# Substitutions in an antibody Fv directed at a YopX domain protein

The target was a YopX protein domain-containing protein from Bacteroidota.

Target sequence: MKYFKRHWDENRGDQYEIWGKSVWFFETGNNGEVLRQIEVYENGKILKYDNQNLEDEFGGLSDQNLDLSEFENYSIDKDEFENKWK

Starting Fv, numbered sequentially along each chain: VH: EVQLQESGPGLVKPSQSLSLTCTVTGYSIEDPLTANWLRQLPGNKLEWMGYIFAFVGTIYNPSLKRRISITRDTSKNQFFLQLNSVTTEDTATYYCARIRDRDGVILMYWGQGTSVTVSS VL: DIQMTQTTSSLSASLGDRVTISCRASQDISDFLNWYQQKPDGTVKLLIYYASNLYSGVPSRFSGSGSGTDYSLTISNLDQDDIATYFCQQRFSNPQTFGGGTKLEIK

Co-folded model of the target and the binder:
Amino acid sequence: MKYFKRHWDENRGDQYEIWGKSVWFFETGNNGEVLRQIEVYENGKILKYDNQNLEDEFGGLSDQNLDLSEFENYSIDKDEFENKWK
Amino acid sequence: EVQLQESGPGLVKPSQSLSLTCTVTGYSIEDPLTANWLRQLPGNKLEWMGYIFAFVGTIYNPSLKRRISITRDTSKNQFFLQLNSVTTEDTATYYCARIRDRDGVILMYWGQGTSVTVSS
Amino acid sequence: DIQMTQTTSSLSASLGDRVTISCRASQDISDFLNWYQQKPDGTVKLLIYYASNLYSGVPSRFSGSGSGTDYSLTISNLDQDDIATYFCQQRFSNPQTFGGGTKLEIK
């Protein structure tokens, strides 16, 4: 399992743009398959997705692999991910 | 200046997949992570197909669910549309578009559009 | 889904005229409405965002108004360059949806 944390420096492109910018957390397999996903928005909104909670009215778990070469500098420990997941 | 350009085959056979590329020029690849795909069906009917935002966030039109995939390649400054199992009802002009809101500054870019016909 | 209705599908006017194009949503969209201009060659430009904000570089003779379910685009002092089809779009709820368009012709 691999774990990542990365800031996205734009608002969403939909009606939830007022949530502001966001920080994204990923748990992936070794090939970049996204297993859990956390989105933390500036306004305090937090979205969590996994195989039991694939989607809601705001979006969903990525059905695409992360490009792990894009994320190699954004690795975090499992404990950091789990603390945010709770 | 920022430009978006769609490209791909103009003719696709029914039951095959439609694959289109949106190429962005005049823009840093770190900034444009949000892209919409839209299409104009016969009779001036504009349909929002979905968008990709942040690294891999996607929201699709439910009418296209399980058939649509939107992806990106940041190193090439490109966004991609795949629409599976096409029928003649997918004949349309396809557009990519980006709207960016960064600290209250709105920037909007539309591609020129590319015509796709689904026919035997 | 939110339905967007532009009841006028085509409109004919003279140079210098003032025209108003209407758009109705099937429910309150809280000003999450854009207006677009599509030229005959198929190119699309944003004119108005968030119901009434003029997009950068758009002439001030374009204006947007309305709220709730009823919105309007007004074009003053019509110019030959205004020959186009005009679309409204709601961005309040996914799927985002468009009106059927209003084609403007200059006599």

All structures and effects on binding were computed rather than measured.

## Round 1: VL F32L and VL R91G

VL F32L with VL R91G was predicted to hinder binding. VL Phe32 had rested against target Gln15, while VL Arg91 had hydrogen-bonded to the target Gly13 backbone and paired with target Glu17. Leucine made no stable contact and glycine only grazed target Gln15, so either substitution could have been costly. The starting design remained the parent.

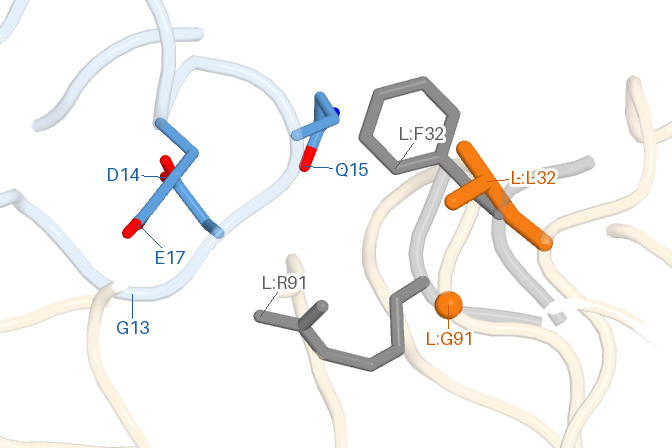
VL R91G and F32L near target Gly13, Asp14, Gln15 and Glu17, with old side chains gray, new ones orange and target residues blue. Here and below, any dashes link polar atoms that lie close in one sampled model; the description keeps to bonds found in a majority of the models.

## Round 2: VH P32R and VL F32Q

VH P32R and VL F32Q yielded a looser predicted binder and were discarded. In the parent, VH Pro32 lightly touched target Glu10 and VL Phe32 lay against target Gln15. The variant could not be placed reliably on the target, so contacts offered no explanation.

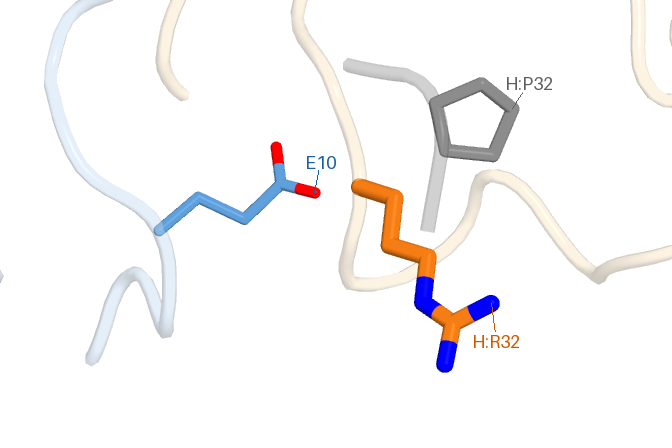
VH P32R beside target Glu10.

## Round 3: VH I59M and VL R91G

With VH I59M and VL R91G, the modelled interaction was disfavoured, and the parent was kept. VH Ile59 had packed against target Gly59, whereas methionine only brushed that loop and its surroundings. VL Gly91 again gave up the arginine's bonds to target Gly13 and Glu17. This recurrence suggested that the arginine mattered, although it was never replaced alone.

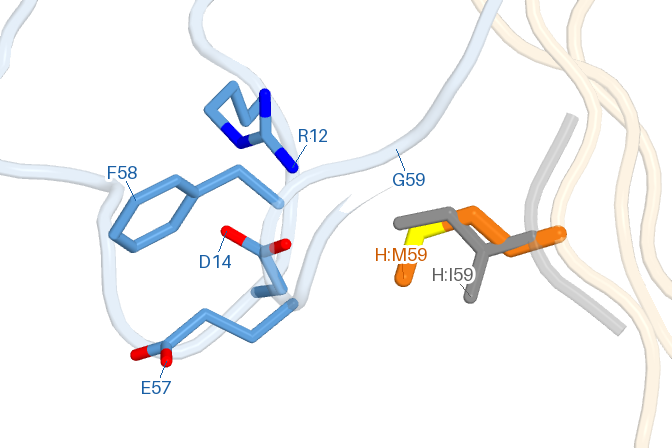
VH I59M among target Arg12, Asp14, Glu57, Phe58 and Gly59.

## Round 4: VH D31Q and VH I99V

VH D31Q with VH I99V was predicted to be binding-neutral and was not adopted. Unlike the unengaged aspartate, VH Gln31 hydrogen-bonded to the target His7 backbone and lay against target Trp8 and Asp9. VH Val99 met target Gly13 more fully than isoleucine had. These gains may have been offset as VH Tyr51 left target Gly13 and VH Arg102 lost its salt bridge to target Asp9.

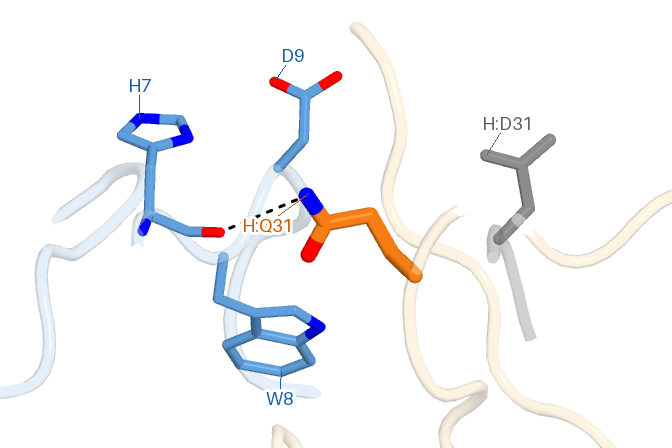
VH D31Q near target His7, Trp8 and Asp9, with the parent superposed on the new pose.

## Round 5: VH A54G

VH A54G yielded a tighter predicted binder, which became the parent. Alanine had packed against Trp8 and Trp24 on the target's strands, and glycine merely skimmed them. However, a backbone hydrogen bond appeared between VH Pro32 and target Trp8. Removing the methyl group from CDR-H2 may have allowed neighbouring CDR-H1 to settle against the strand.

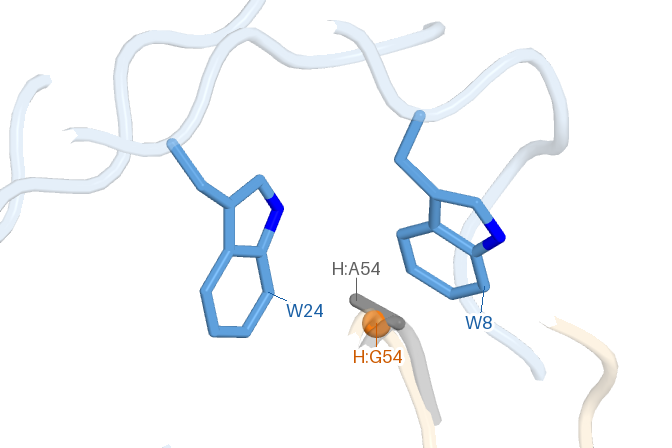
VH A54G beside target Trp8 and Trp24.

## Round 6: VH V105P and VL N94F

With VH V105P and VL N94F, the computed interaction was favoured, and both were carried forward. In CDR-L3, VL Asn94 had scarcely reached target Asp14, whereas phenylalanine covered target Asp14 and Gln15, plausibly by offering that loop a broad, flat surface. VH position 105 made no lasting contact before or after, although proline might have stiffened CDR-H3. Their contributions were not separated.

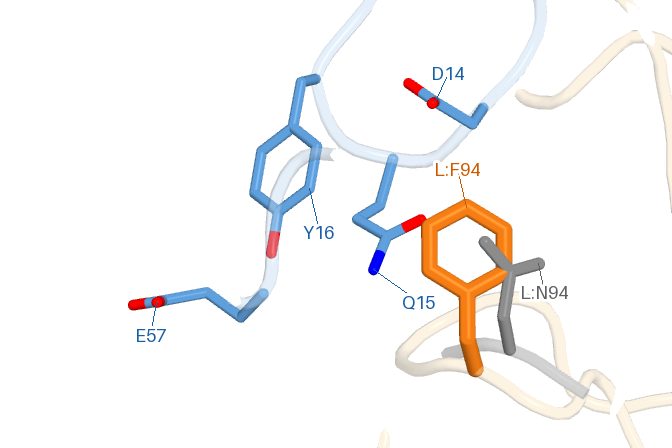
VL N94F near target Asp14, Gln15, Tyr16 and Glu57.

## Round 7: VH D31R and VH L33V

VH D31R with VH L33V was predicted to hinder binding severely and was rejected. In this parent, VH Asp31 formed a salt bridge with target Arg6; arginine paired with target Asp9 instead. VH Val33 packed against target Glu10, which leucine had only grazed, but VH Thr34 left target Trp8 and VH Ile59 left target Gly59. Reversing the charge near target Arg6 may have disturbed the wider fit.

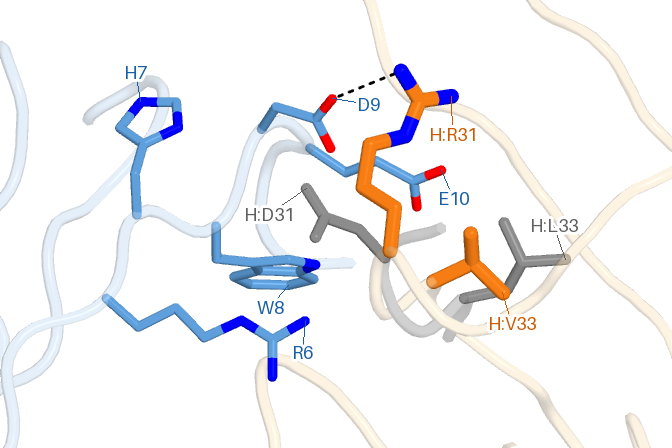
VH D31R and L33V along target Arg6 through Glu10.

## Round 8: VH P32G and VH L33R

VH P32G and VH L33R produced a binder expected to be tighter, which became the parent. VH Gly32 preserved the backbone hydrogen bond to target Trp8, while VH Arg33 replaced leucine's marginal contact with packing and a salt bridge at target Glu10. A long cationic side chain plausibly suited this acidic loop, though glycine may also have contributed. The gain came despite lost packing between VH Phe55 and target Phe26, and between VL Phe32 and target Gln15.

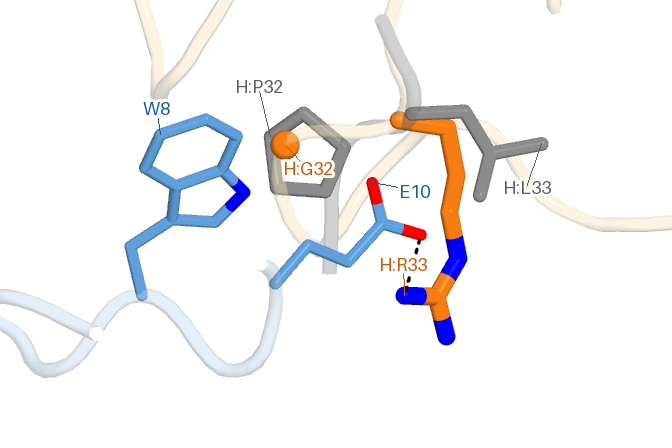
VH P32G and L33R beside target Trp8 and Glu10.

## Round 9: VH V56G and VH I59N

With VH V56G and VH I59N, the predicted interaction was strongly disfavoured, and the parent stood. VH Val56 had nestled against target Phe26, Ser62 and Leu66, and VH Ile59 against target Phe58 and Gly59. No dependable pose emerged for the variant, so loss of hydrophobic packing was only a plausible cause.

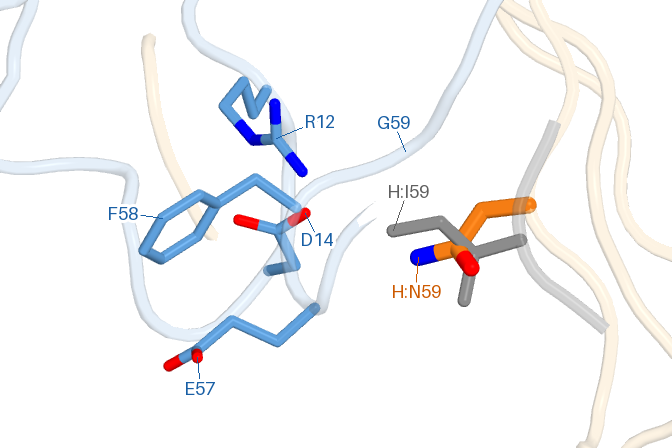
VH I59N superposed on the parent's pose, near target Arg12, Asp14 and Glu57 through Gly59.

## Round 10: VH I59K

VH I59K was predicted to hinder binding and was dropped. Lysine exchanged packing against target Phe58 and Gly59 for a salt bridge to target Asp14 and a hydrogen bond to the target Glu57 backbone. It also brought positive charge near target Arg12, and VL Phe94 lost target Gln15. The new polar bonds apparently did not repay the repulsion and lost packing.

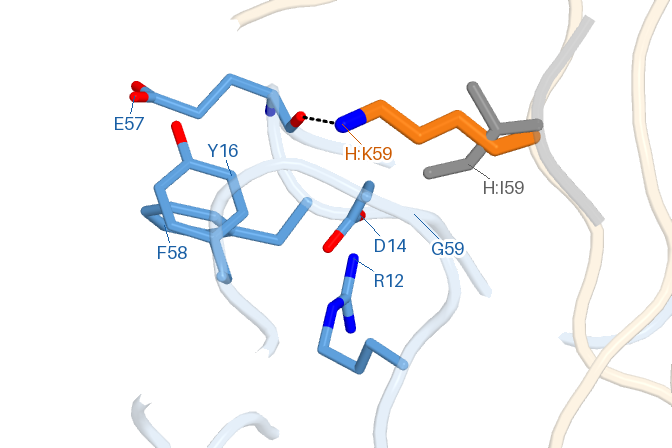
VH I59K among target Arg12, Asp14, Tyr16 and Glu57 through Gly59.

## Round 11: VH I59N and VH G104P

VH I59N and VH G104P yielded a much looser predicted binder, and neither was retained. Asparagine replaced the isoleucine that had met target Phe58 and Gly59, whereas VH Gly104 had no persistent target contact. The variant's placement was too uncertain to interpret. The result echoed the earlier I59N variant, although proline could also have strained CDR-H3.

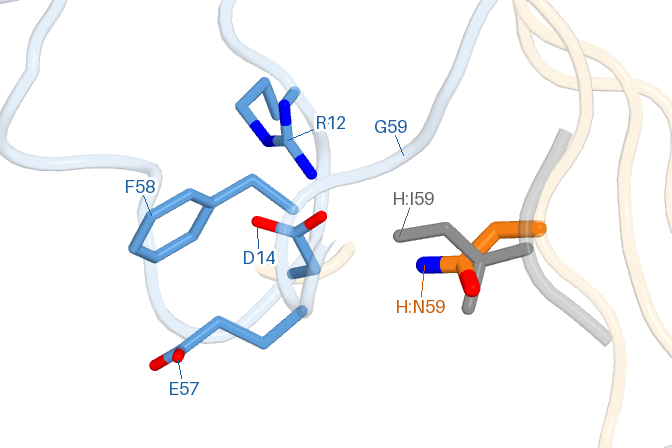
VH I59N overlaid on the parent's pose, with target Arg12, Asp14 and Glu57 through Gly59.

## Round 12: VH E30R and VH F53L

With VH E30R and VH F53L, modelled binding was disfavoured, leaving the parent unchanged. VH Leu53 kept phenylalanine's contacts with target Trp8 and Arg12 but not Trp24. VH Arg30 retained the backbone hydrogen bond to target Arg6 and reached target Glu70, yet placed like charge beside that arginine. Reduced aromatic packing, repulsion or both could have been responsible.

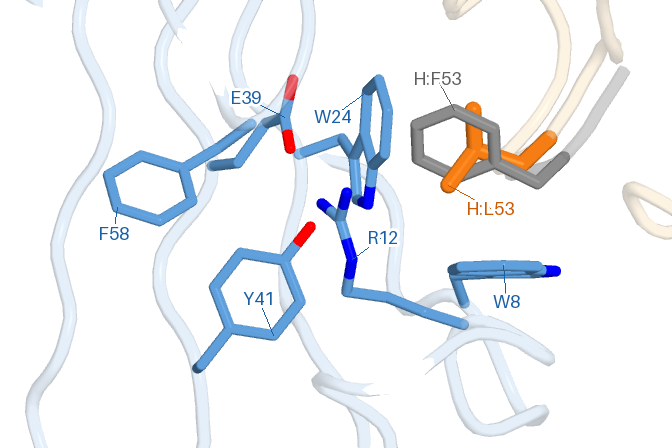
VH F53L among target Trp8, Arg12, Trp24, Glu39, Tyr41 and Phe58.

## Round 13: VH Y51Q and VH V56S

VH Y51Q with VH V56S was predicted to hinder binding greatly and was set aside. VH Tyr51 had both packed against and hydrogen-bonded to target Asp14; glutamine sustained neither interaction. VH Ser56 only skirted the patch around target Phe26 and Leu66 that valine had occupied. A small polar residue probably matched those hydrophobic side chains poorly, though its effect was not isolated.

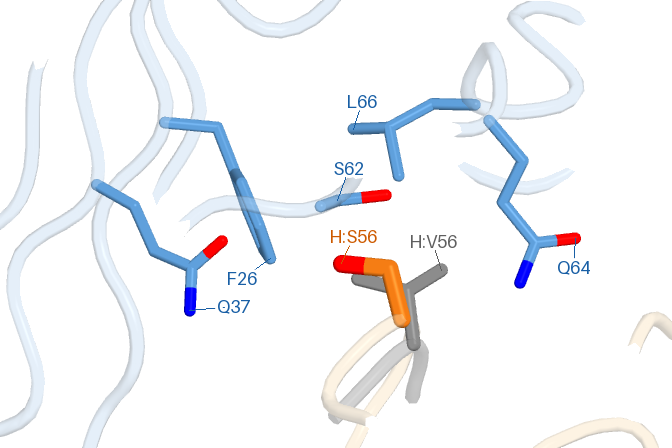
VH V56S near target Phe26, Gln37, Ser62, Gln64 and Leu66.

## Round 14: VH F53G and VH V56A

VH F53G and VH V56A gave a far looser computed binder and were discarded. VH Gly53 lost the packing with target Trp8, Arg12 and Trp24, and VH Ala56 that with target Phe26, Ser62 and Leu66. The Fv moved, separating VH Tyr51 from target Asp14 and breaking the bond from VL Arg91 to target Gly13. The larger side chains thus appeared to help anchor the whole interface.

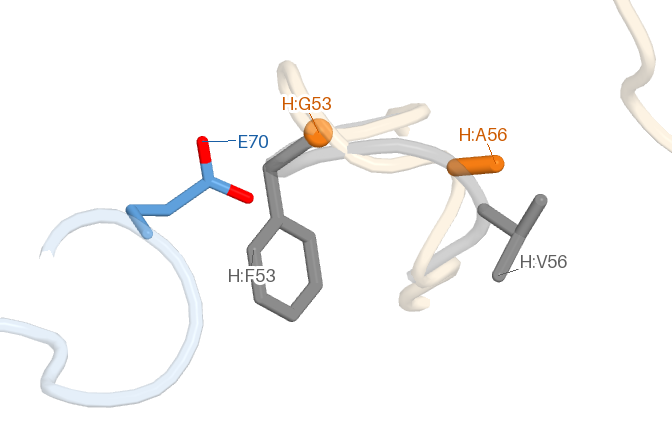
VH V56A and F53G with target Glu70, the parent superposed on the new pose.

## Round 15: VH R98Y and VH R102I

With VH R98Y and VH R102I, the predicted interaction was disfavoured, and the parent was retained. VH Arg98 had formed a salt bridge with target Glu10, whereas tyrosine found no stable partner. VH Ile102 replaced an unengaged arginine and only brushed target Asp9 and Glu10. Removing positive charge near this acidic loop probably outweighed the restored contact between VL Phe32 and target Gln15.

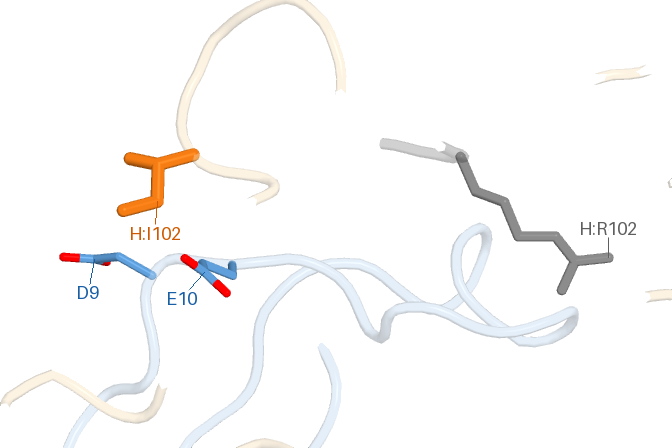
VH R102I near target Asp9 and Glu10, with the parent superposed on the new pose.

## Final design and the target's preferences

The best design arose in round 8 and carried VH P32G, L33R, A54G and V105P with VL N94F. It was predicted to bind far better than the starting Fv, through a confidently modelled interface.

Final Fv: VH: EVQLQESGPGLVKPSQSLSLTCTVTGYSIEDGRTANWLRQLPGNKLEWMGYIFGFVGTIYNPSLKRRISITRDTSKNQFFLQLNSVTTEDTATYYCARIRDRDGPILMYWGQGTSVTVSS VL: DIQMTQTTSSLSASLGDRVTISCRASQDISDFLNWYQQKPDGTVKLLIYYASNLYSGVPSRFSGSGSGTDYSLTISNLDQDDIATYFCQQRFSFPQTFGGGTKLEIK

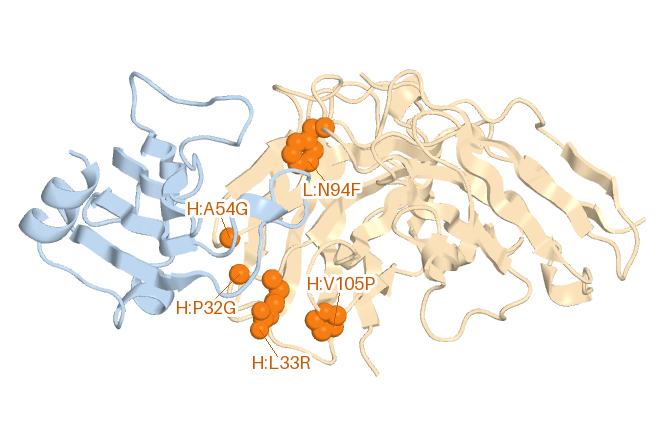
The final complex, with the target pale blue, the binder pale orange and side chains differing from the start as orange spheres.

The predictions favoured a hydrophobic CDR-H2 at the core of the interface. Aromatic VH Phe53 and Phe55 lay against target Trp8 and Trp24, and glycine was preferred to alanine between them. Branched aliphatic side chains suited VH position 56, against target Phe26 and Leu66, and VH position 59, against target Phe58 and Gly59.

Around this core, the favoured design matched the target's charges: VH Arg33 and Arg98 met target Glu10, VH Asp31 met target Arg6, and framework VH Lys65 and Arg72 met target Glu55 and Glu70, respectively. The target loop from Gly13 to Gln15 was held by aromatic VH Tyr51 and VL Phe94 and a hydrogen bond from VL Arg91.

Most substitutions came in pairs, so individual preferences remained tentative. On balance, the predictions argued against shrinking VH positions 51, 53 or 56, placing polar or charged residues at VH position 59, adding positive charge near target Arg6, and removing VH Arg98 or VL Arg91.